Reshaping a nanobody against a bacterial YCII-related protein

The surface this nanobody covers on its target, a bacterial YCII-related domain-containing protein, is built from short helical stretches, the beta strands beside them and the loops between. It mixes greasy side chains with histidines, an arginine and accessible backbone.

The target sequence: MSDVTHYLYKIQPSRPEMLTHGPTPKEAEIVSQHFAYLKQLTEQGVVILAGRTLNTDESSFGIVILQADSETTARQVMNHDPAVKHEVMHAELFPYRIALMAQNDGP

The starting nanobody, 117 residues long: QVQLQESGGGLVEAGGSLRLSCLGSGLISSIYAMGWFRQAPGKEREFVASINWYDDTTNYADSVKGRFTISRDNAKNTVYLQMSSLKPEDTAVYYCAGAREMFLTVWGQGTQVTVSS

The two are predicted to dock like this:
């Protein structure tokens, strides 16, 4: 039992061709729901950062960094992600420490 | 927002050529790969070709290799699909697509290509 307050989940397409050859119509629909889910959580302050690498080979991945008061809660957030729930993407959860973060004034 | 607009579709005889264009507008900097898909009546949308914005890697469906070429013009925010040796089986609505953040895909509205025999 540690005082971990942040978690990271790493996410990758279950079908690598989604990145090189594009999504199926079903995948595209679920990925749209996935983005909406993360956007809502970011607006609520639950998600701190979400992004992905720009390469399209099999090593490509995305990350979601979130705040949660327990691993159980963090895992629920990850498992409710539509991309994970519908197995369009697979994900791994890690306890995480934000060591440094730049301050950005934006445009 | 990113918006994609296809052009260049039309009617062409078998064996002919056609060049499709996809013009991007809006937050184009969020696009890191673009591609072409097509959908024939009663069939699911299928991949045709893609080009990665980051390293110019290209990919093609087996059915179009050697006949279609994808390219881009960064100055015009435009991706092209040069189609040659067209067959009636290539008849479809052709969609431009762009890869965006968190695995999103943005789609154009499509342009009809009809290849007569």
């Amino acid at each position: 039992m540690s005082d971990v307050t942040h978690y990271l989940y790493k996410i990758q397409p279950s079908r690598p061709e989604m990145l090189t050859h594009g999504p199926t119509p079903k995948e595209a629909e679920i990925v749209s729901q996935h983005f909406a889910y993360l956007k809502q959580l970011t607006e609520q302050g639950v998600v701190i950062l979400a992004g992905r690498t720009l390469n399209t080979d099999e090593s490509s991945f995305g990350i979601v960094i979130l705040q949660a008061d327990s691993e159980t809660t963090a895992r629920q957030v990850m498992n409710h992600d539509p991309a994970v729930k519908h197995e369009v993407m697979h994900a791994e959860l890690f306890p995480y420490r934000i060591a440094l973060m730049a301050q950005n004034d934006g445009p | 927002q990113v918006q994609l607009q296809e052009s260049g579709g039309g009617l062409v005889e078998a064996g002919g050529s056609l060049r499709l264009s996809c013009l991007g507008s809006g937050l184009i900097s969020s696009i890191y790969a673009m591609g072409w898909f097509r959908q024939a009546p009663g069939k699911e949308r299928e991949f045709v070709a893609s080009i990665n914005w980051y390293d110019d890697t290209t990919n093609y469906a087996d059915s179009v290799k050697g006949r279609f070429t994808i390219s881009r013009d960064n100055a015009k925010n435009t991706v092209y699909l040069q189609m040659s040796s067209l067959k009636p089986e290539d008849t479809a609505v052709y969609y431009c697509a762009g890869a965006r953040e968190m695995f999103l895909t943005v789609w154009g509205q499509g342009t009809q290509v009809t290849v007569s025999s």

Every structure and every effect on binding described here is computed, not measured. Numbering runs sequentially along each chain and follows no antibody scheme.

At the start, the binder's CDR3 loop lays M102 against target H34, F35 and L38, F103 among target M18, L19, R52 and M89, and L104 along target V31, S32 and F35. Binder Y32, in CDR1, hydrogen-bonds to target R52, while CDR2 and the framework meet target T20 to G22. Each variant is built on the best design so far, the template, and compared with it.

The first variant, R100→Y in CDR3, is predicted to outperform the template. The arginine only grazes target R52, and the tyrosine makes no steady contact, while binder F103 and T105 lose contact with target P13 and P23. The contacts don't explain the gain, though removing a positive charge near R52 may help. Y100 is carried forward.

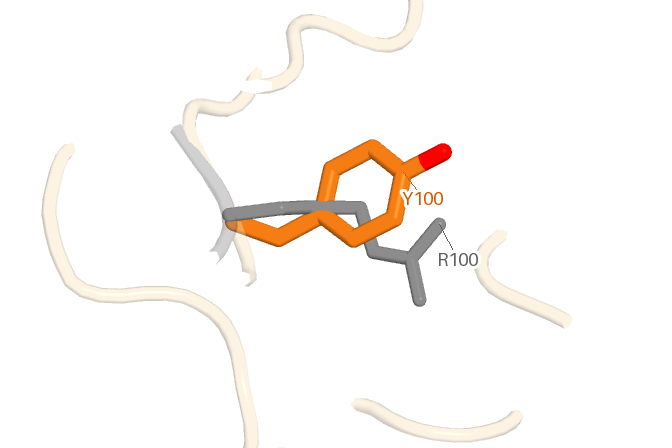
R100→Y, with no target residue near enough to draw; close-ups show the old side chain in gray, the new in orange and target residues in blue. Throughout, dashed lines are the polar contacts of just the one model drawn; the description keeps to bonds found in a majority of the models.

For L104→I, also in CDR3, the computed result is a loss. The leucine rests on target F35, and with isoleucine the model finds no convincing way to dock the binder. Branching next to the backbone may sit awkwardly against this helix.

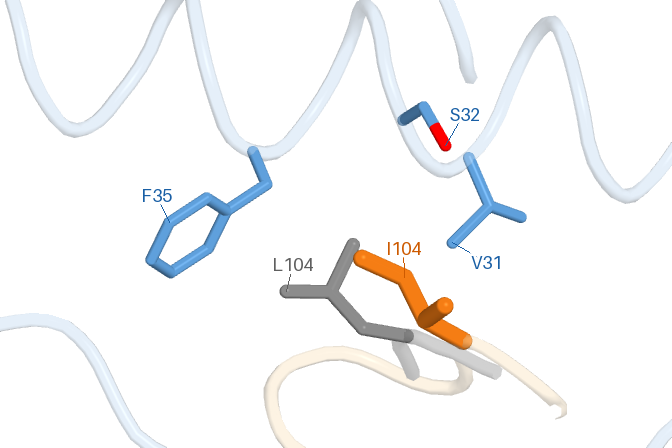
L104→I beside target V31, S32 and F35.

Introducing N59→H + L104→I is expected to lower binding. In the template, N59 of CDR2 lies against target H21 and L104 against F35; the variant has no reliable pose. Since the isoleucine does this alone, we learn little about the histidine.

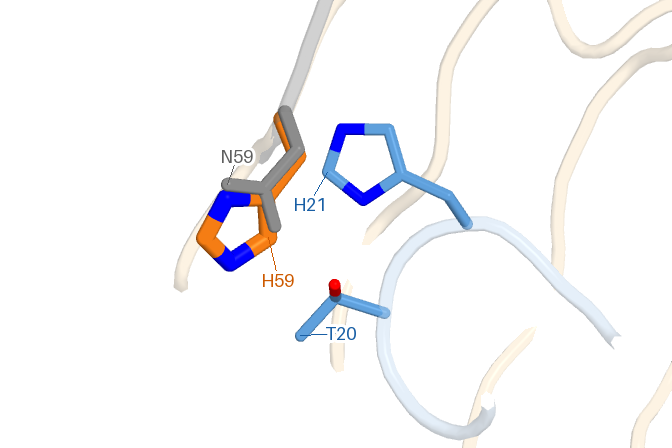
N59→H beside target T20 and H21.

With T57→I in CDR2, predicted recognition of the target is about equal to the template's. Neither side chain holds a steady contact, so the added greasy surface has nothing to cover. The threonine stays.

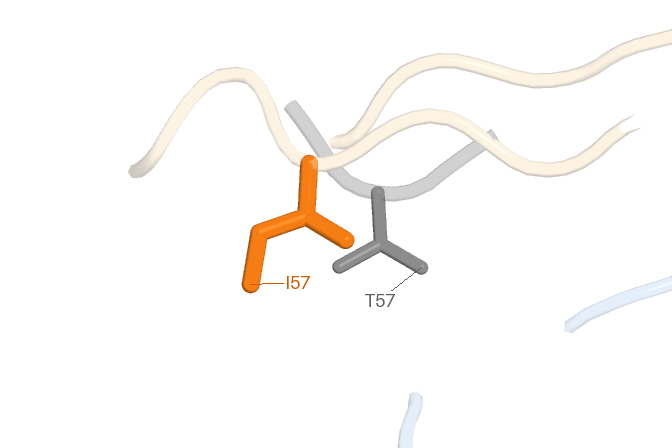
T57→I, with no target residue near enough to draw.

For S50→G + E101→K, the prediction is greatly weakened binding. The pair removes a CDR2 hydrogen bond to the backbone of target T20 and reverses the charge of a CDR3 residue lying on target F35. No trustworthy pose emerges, and either mutation could be responsible.

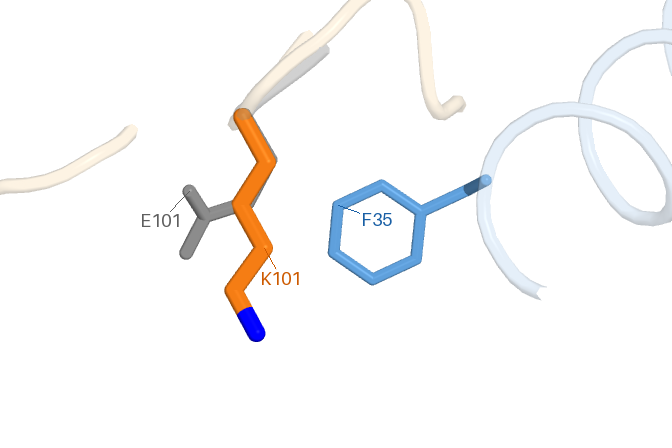
E101→K beside target F35.

F103→Y, in CDR3, is predicted to outperform the template by a wide margin. The ring keeps its contacts with target M18, L19, R52 and M89, adds V31, and now hydrogen-bonds to the backbone of G62, although binder Y32 loses a contact with target T56. Tyrosine differs only by a hydroxyl, so the likely lesson is that this largely greasy pocket holds a polar partner the hydroxyl can reach. Y103 joins the template.

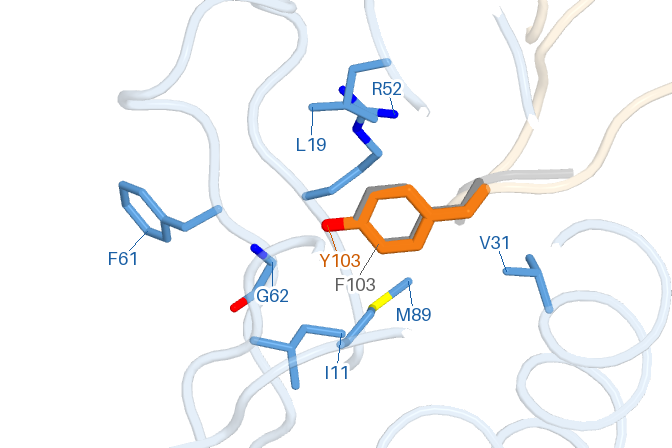
F103→Y among target I11, L19, V31, R52, F61, G62 and M89.

The computed result for L104→S + T105→L is a gain. Serine trades leucine's packing on target V31, S32 and F35 for a hydrogen bond to the V31 backbone. Next door, leucine settles on target P23, a nonpolar ring that threonine only brushed. Binder N59 also gains a hydrogen bond to the target T20 backbone, and Y103 reaches target I11. Both mutations are kept, and the credit can't be divided.

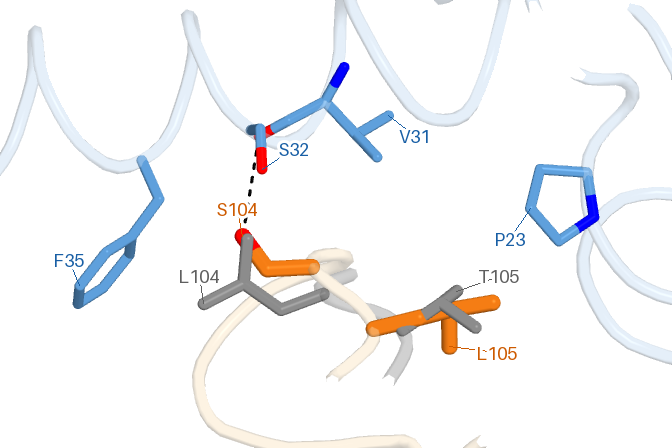
L104→S + T105→L beside target P23, V31, S32 and F35.

Introducing E101→M + Y103→I is expected to lower binding sharply. The template has E101 on target F35 and Y103 in its pocket, but the variant cannot be placed with confidence. Isoleucine has neither the ring nor the hydroxyl, making it a plausible culprit, though the methionine is not tested alone.

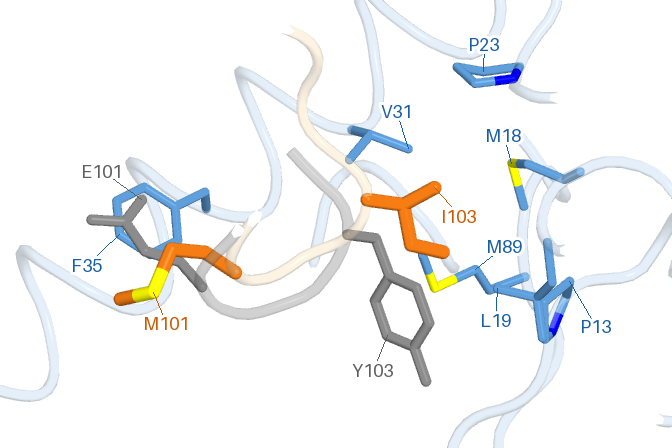
E101→M + Y103→I with target P13, M18, L19, P23, V31, F35 and M89.

With Y32→K + Y103→R, modelled recognition is far poorer, and no dependable pose is found. Both of the template's tyrosines touch target R52, and Y32 also hydrogen-bonds to it and lies on target L54. Two positive charges near that arginine, one in a greasy pocket, are probably unwelcome.

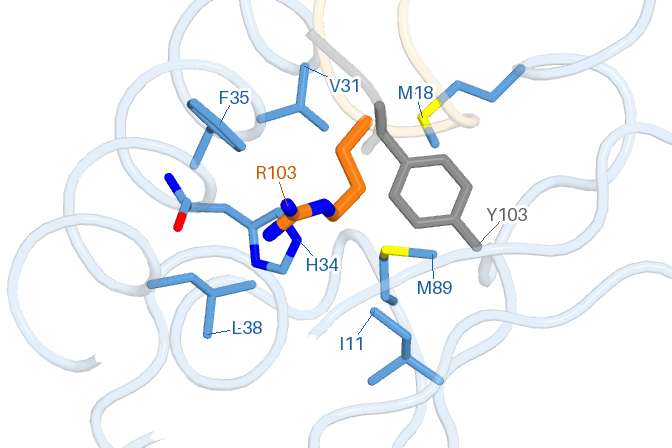
Y103→R, laid onto the earlier design's pose, with target I11, M18, V31, H34, F35, L38 and M89.

For W53→F in CDR2, predicted binding is essentially unchanged. Neither ring touches the target steadily, which suggests that ring size matters little here. The template keeps its tryptophan.

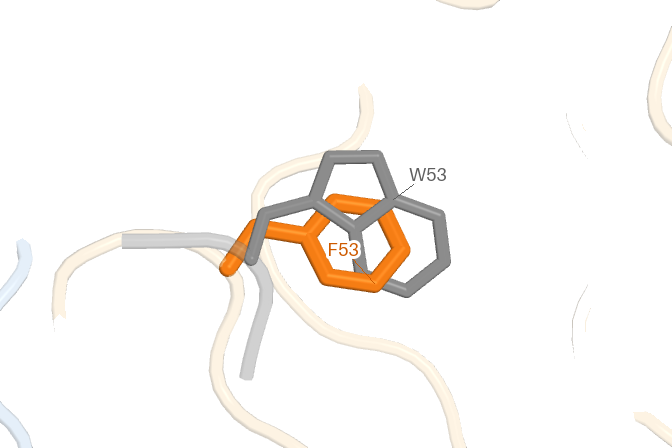
W53→F, with no target residue near enough to draw.

S50→Q + E101→G is predicted to outperform the template. Serine bonds only to the backbone of target T20, whereas the longer glutamine bonds to the backbones of both L19 and T20 and lies against T20. Glycine gives up most of the glutamate's contact with target F35, but binder Y100 now meets that ring, and the M102 backbone hydrogen-bonds to target R52, perhaps because glycine lets the loop adjust. The backbone of binder Y60 gains a bond to target H21, while N59 loses its H21 contact and its bond to T20. The two mutations go forward together, their separate shares unknown.

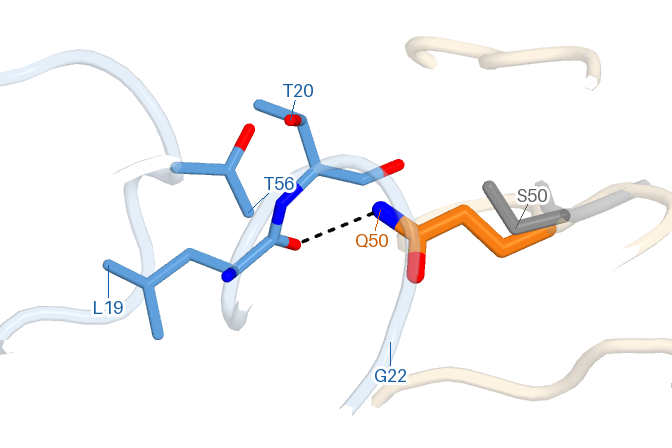
S50→Q beside target L19, T20, G22 and T56.

The computed result for Y103→W is a large loss. Tryptophan still occupies the pocket and even reaches target H34, but it loses L19 and merely touches G62 without the hydrogen bond. A larger ring apparently cannot replace a well-placed hydroxyl.

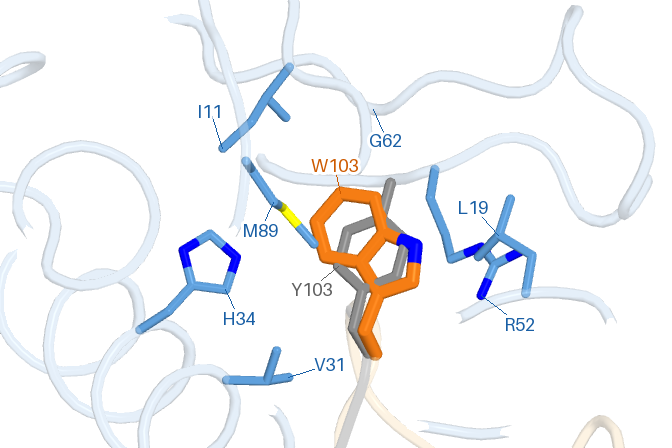
Y103→W among target I11, L19, V31, H34, R52, G62 and M89.

Introducing Y32→N + Y103→R is expected to lower binding steeply. The two rings that meet target R52 are gone, and no credible pose remains. A neutral residue at binder position 32 does not rescue the design, which casts suspicion on R103, though losing Y32 could also be costly.

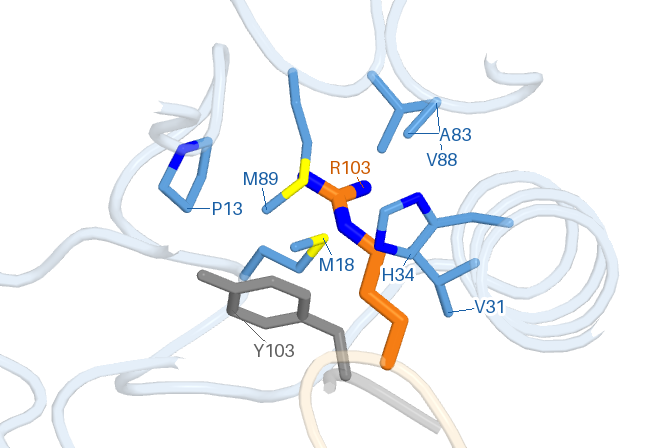
Y103→R, laid onto the earlier design's pose, with target P13, M18, V31, H34, A83, V88 and M89.

With Y103→W + S104→I, predicted recognition is far poorer than the template's. Tryptophan again lacks the bond to target G62. Isoleucine presses on target S32 and F35, which the serine by now only skims, while binder M102 loses its F35 contact and its backbone bond to R52. Tryptophan alone causes a large loss, so isoleucine's part is uncertain.

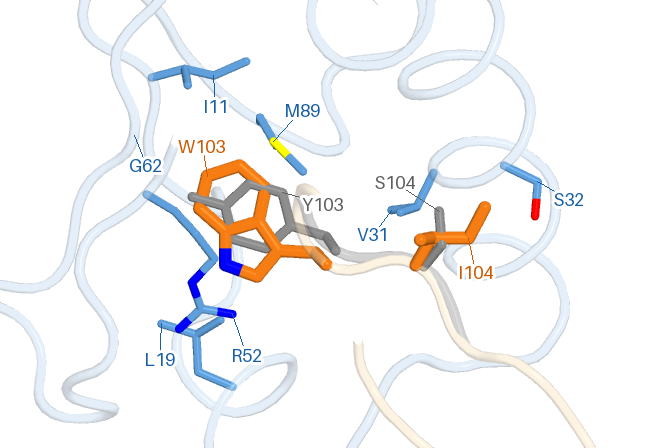
Y103→W + S104→I with target I11, L19, V31, S32, R52, G62 and M89.

For S104→K, the prediction is weakened binding. Lysine makes fuller contact with target S32 and F35 than serine does, yet the bond from the binder's M102 backbone to target R52 disappears. Extra bulk here may nudge the loop out of place.

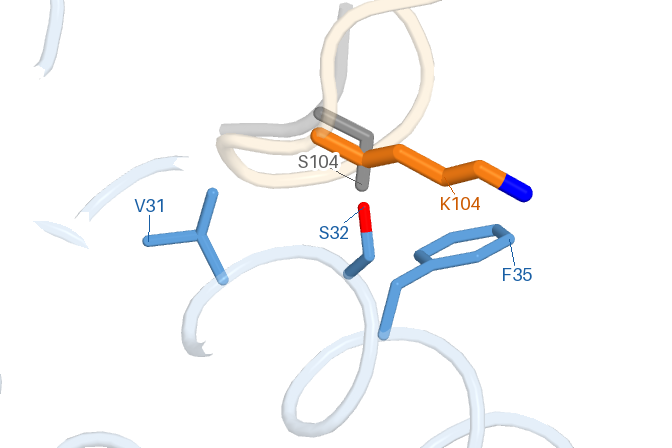
S104→K beside target V31, S32 and F35.

N59→V is predicted to underperform the template. Asparagine lies against target T20, while valine meets H21 instead. Binder Q50 stops packing on T20 and Y60 loses its backbone bond to H21, so the branched side chain seems to disturb its neighbours.

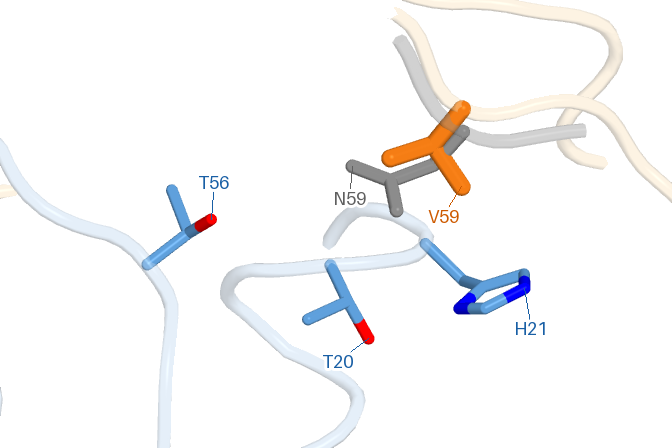
N59→V beside target T20, H21 and T56.

The best design overall carries S50→Q + R100→Y + E101→G + F103→Y + L104→S + T105→L. It is predicted to bind far better than the starting nanobody, and its interface is modelled with confidence.

The final sequence: QVQLQESGGGLVEAGGSLRLSCLGSGLISSIYAMGWFRQAPGKEREFVAQINWYDDTTNYADSVKGRFTISRDNAKNTVYLQMSSLKPEDTAVYYCAGAYGMYSLVWGQGTQVTVSS

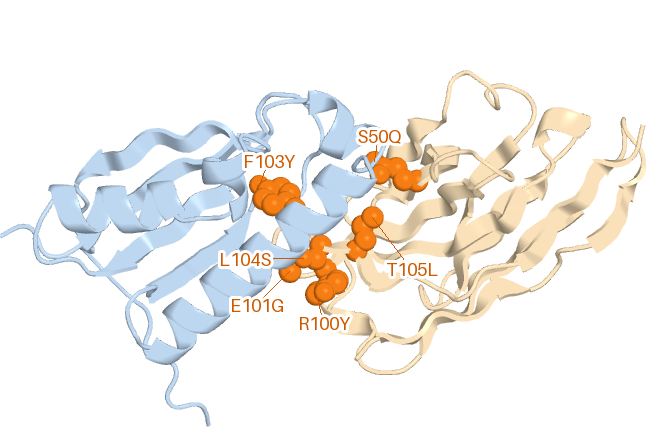
The final complex, with the target in pale blue, the binder in pale orange and side chains that differ from the start as orange spheres.

Above all, the predictions favor tyrosine at binder position 103, with its ring among target I11, M18, L19, V31, R52 and M89 and a hydrogen bond to the G62 backbone. Phenylalanine and tryptophan both fare much worse, as do the pairs containing isoleucine or arginine there. M102 covers target H34, F35, L38, A50 and G51, and Y32 holds target R52 and L54, though neither is varied alone.

Around that core, the favored design has tyrosine at binder position 100 against target F35, glycine at 101, a small serine at 104 and a nonpolar leucine at 105 on target P23. In CDR2, it uses the polar reach of Q50 to bond with the target's L19 and T20 backbone, with asparagine alongside at 59. The predictions argue against isoleucine or lysine at 104 and valine at 59, and the swaps tried at 53 and 57 make little difference. On this surface, added bulk appears to be a poor trade when it costs a hydrogen bond.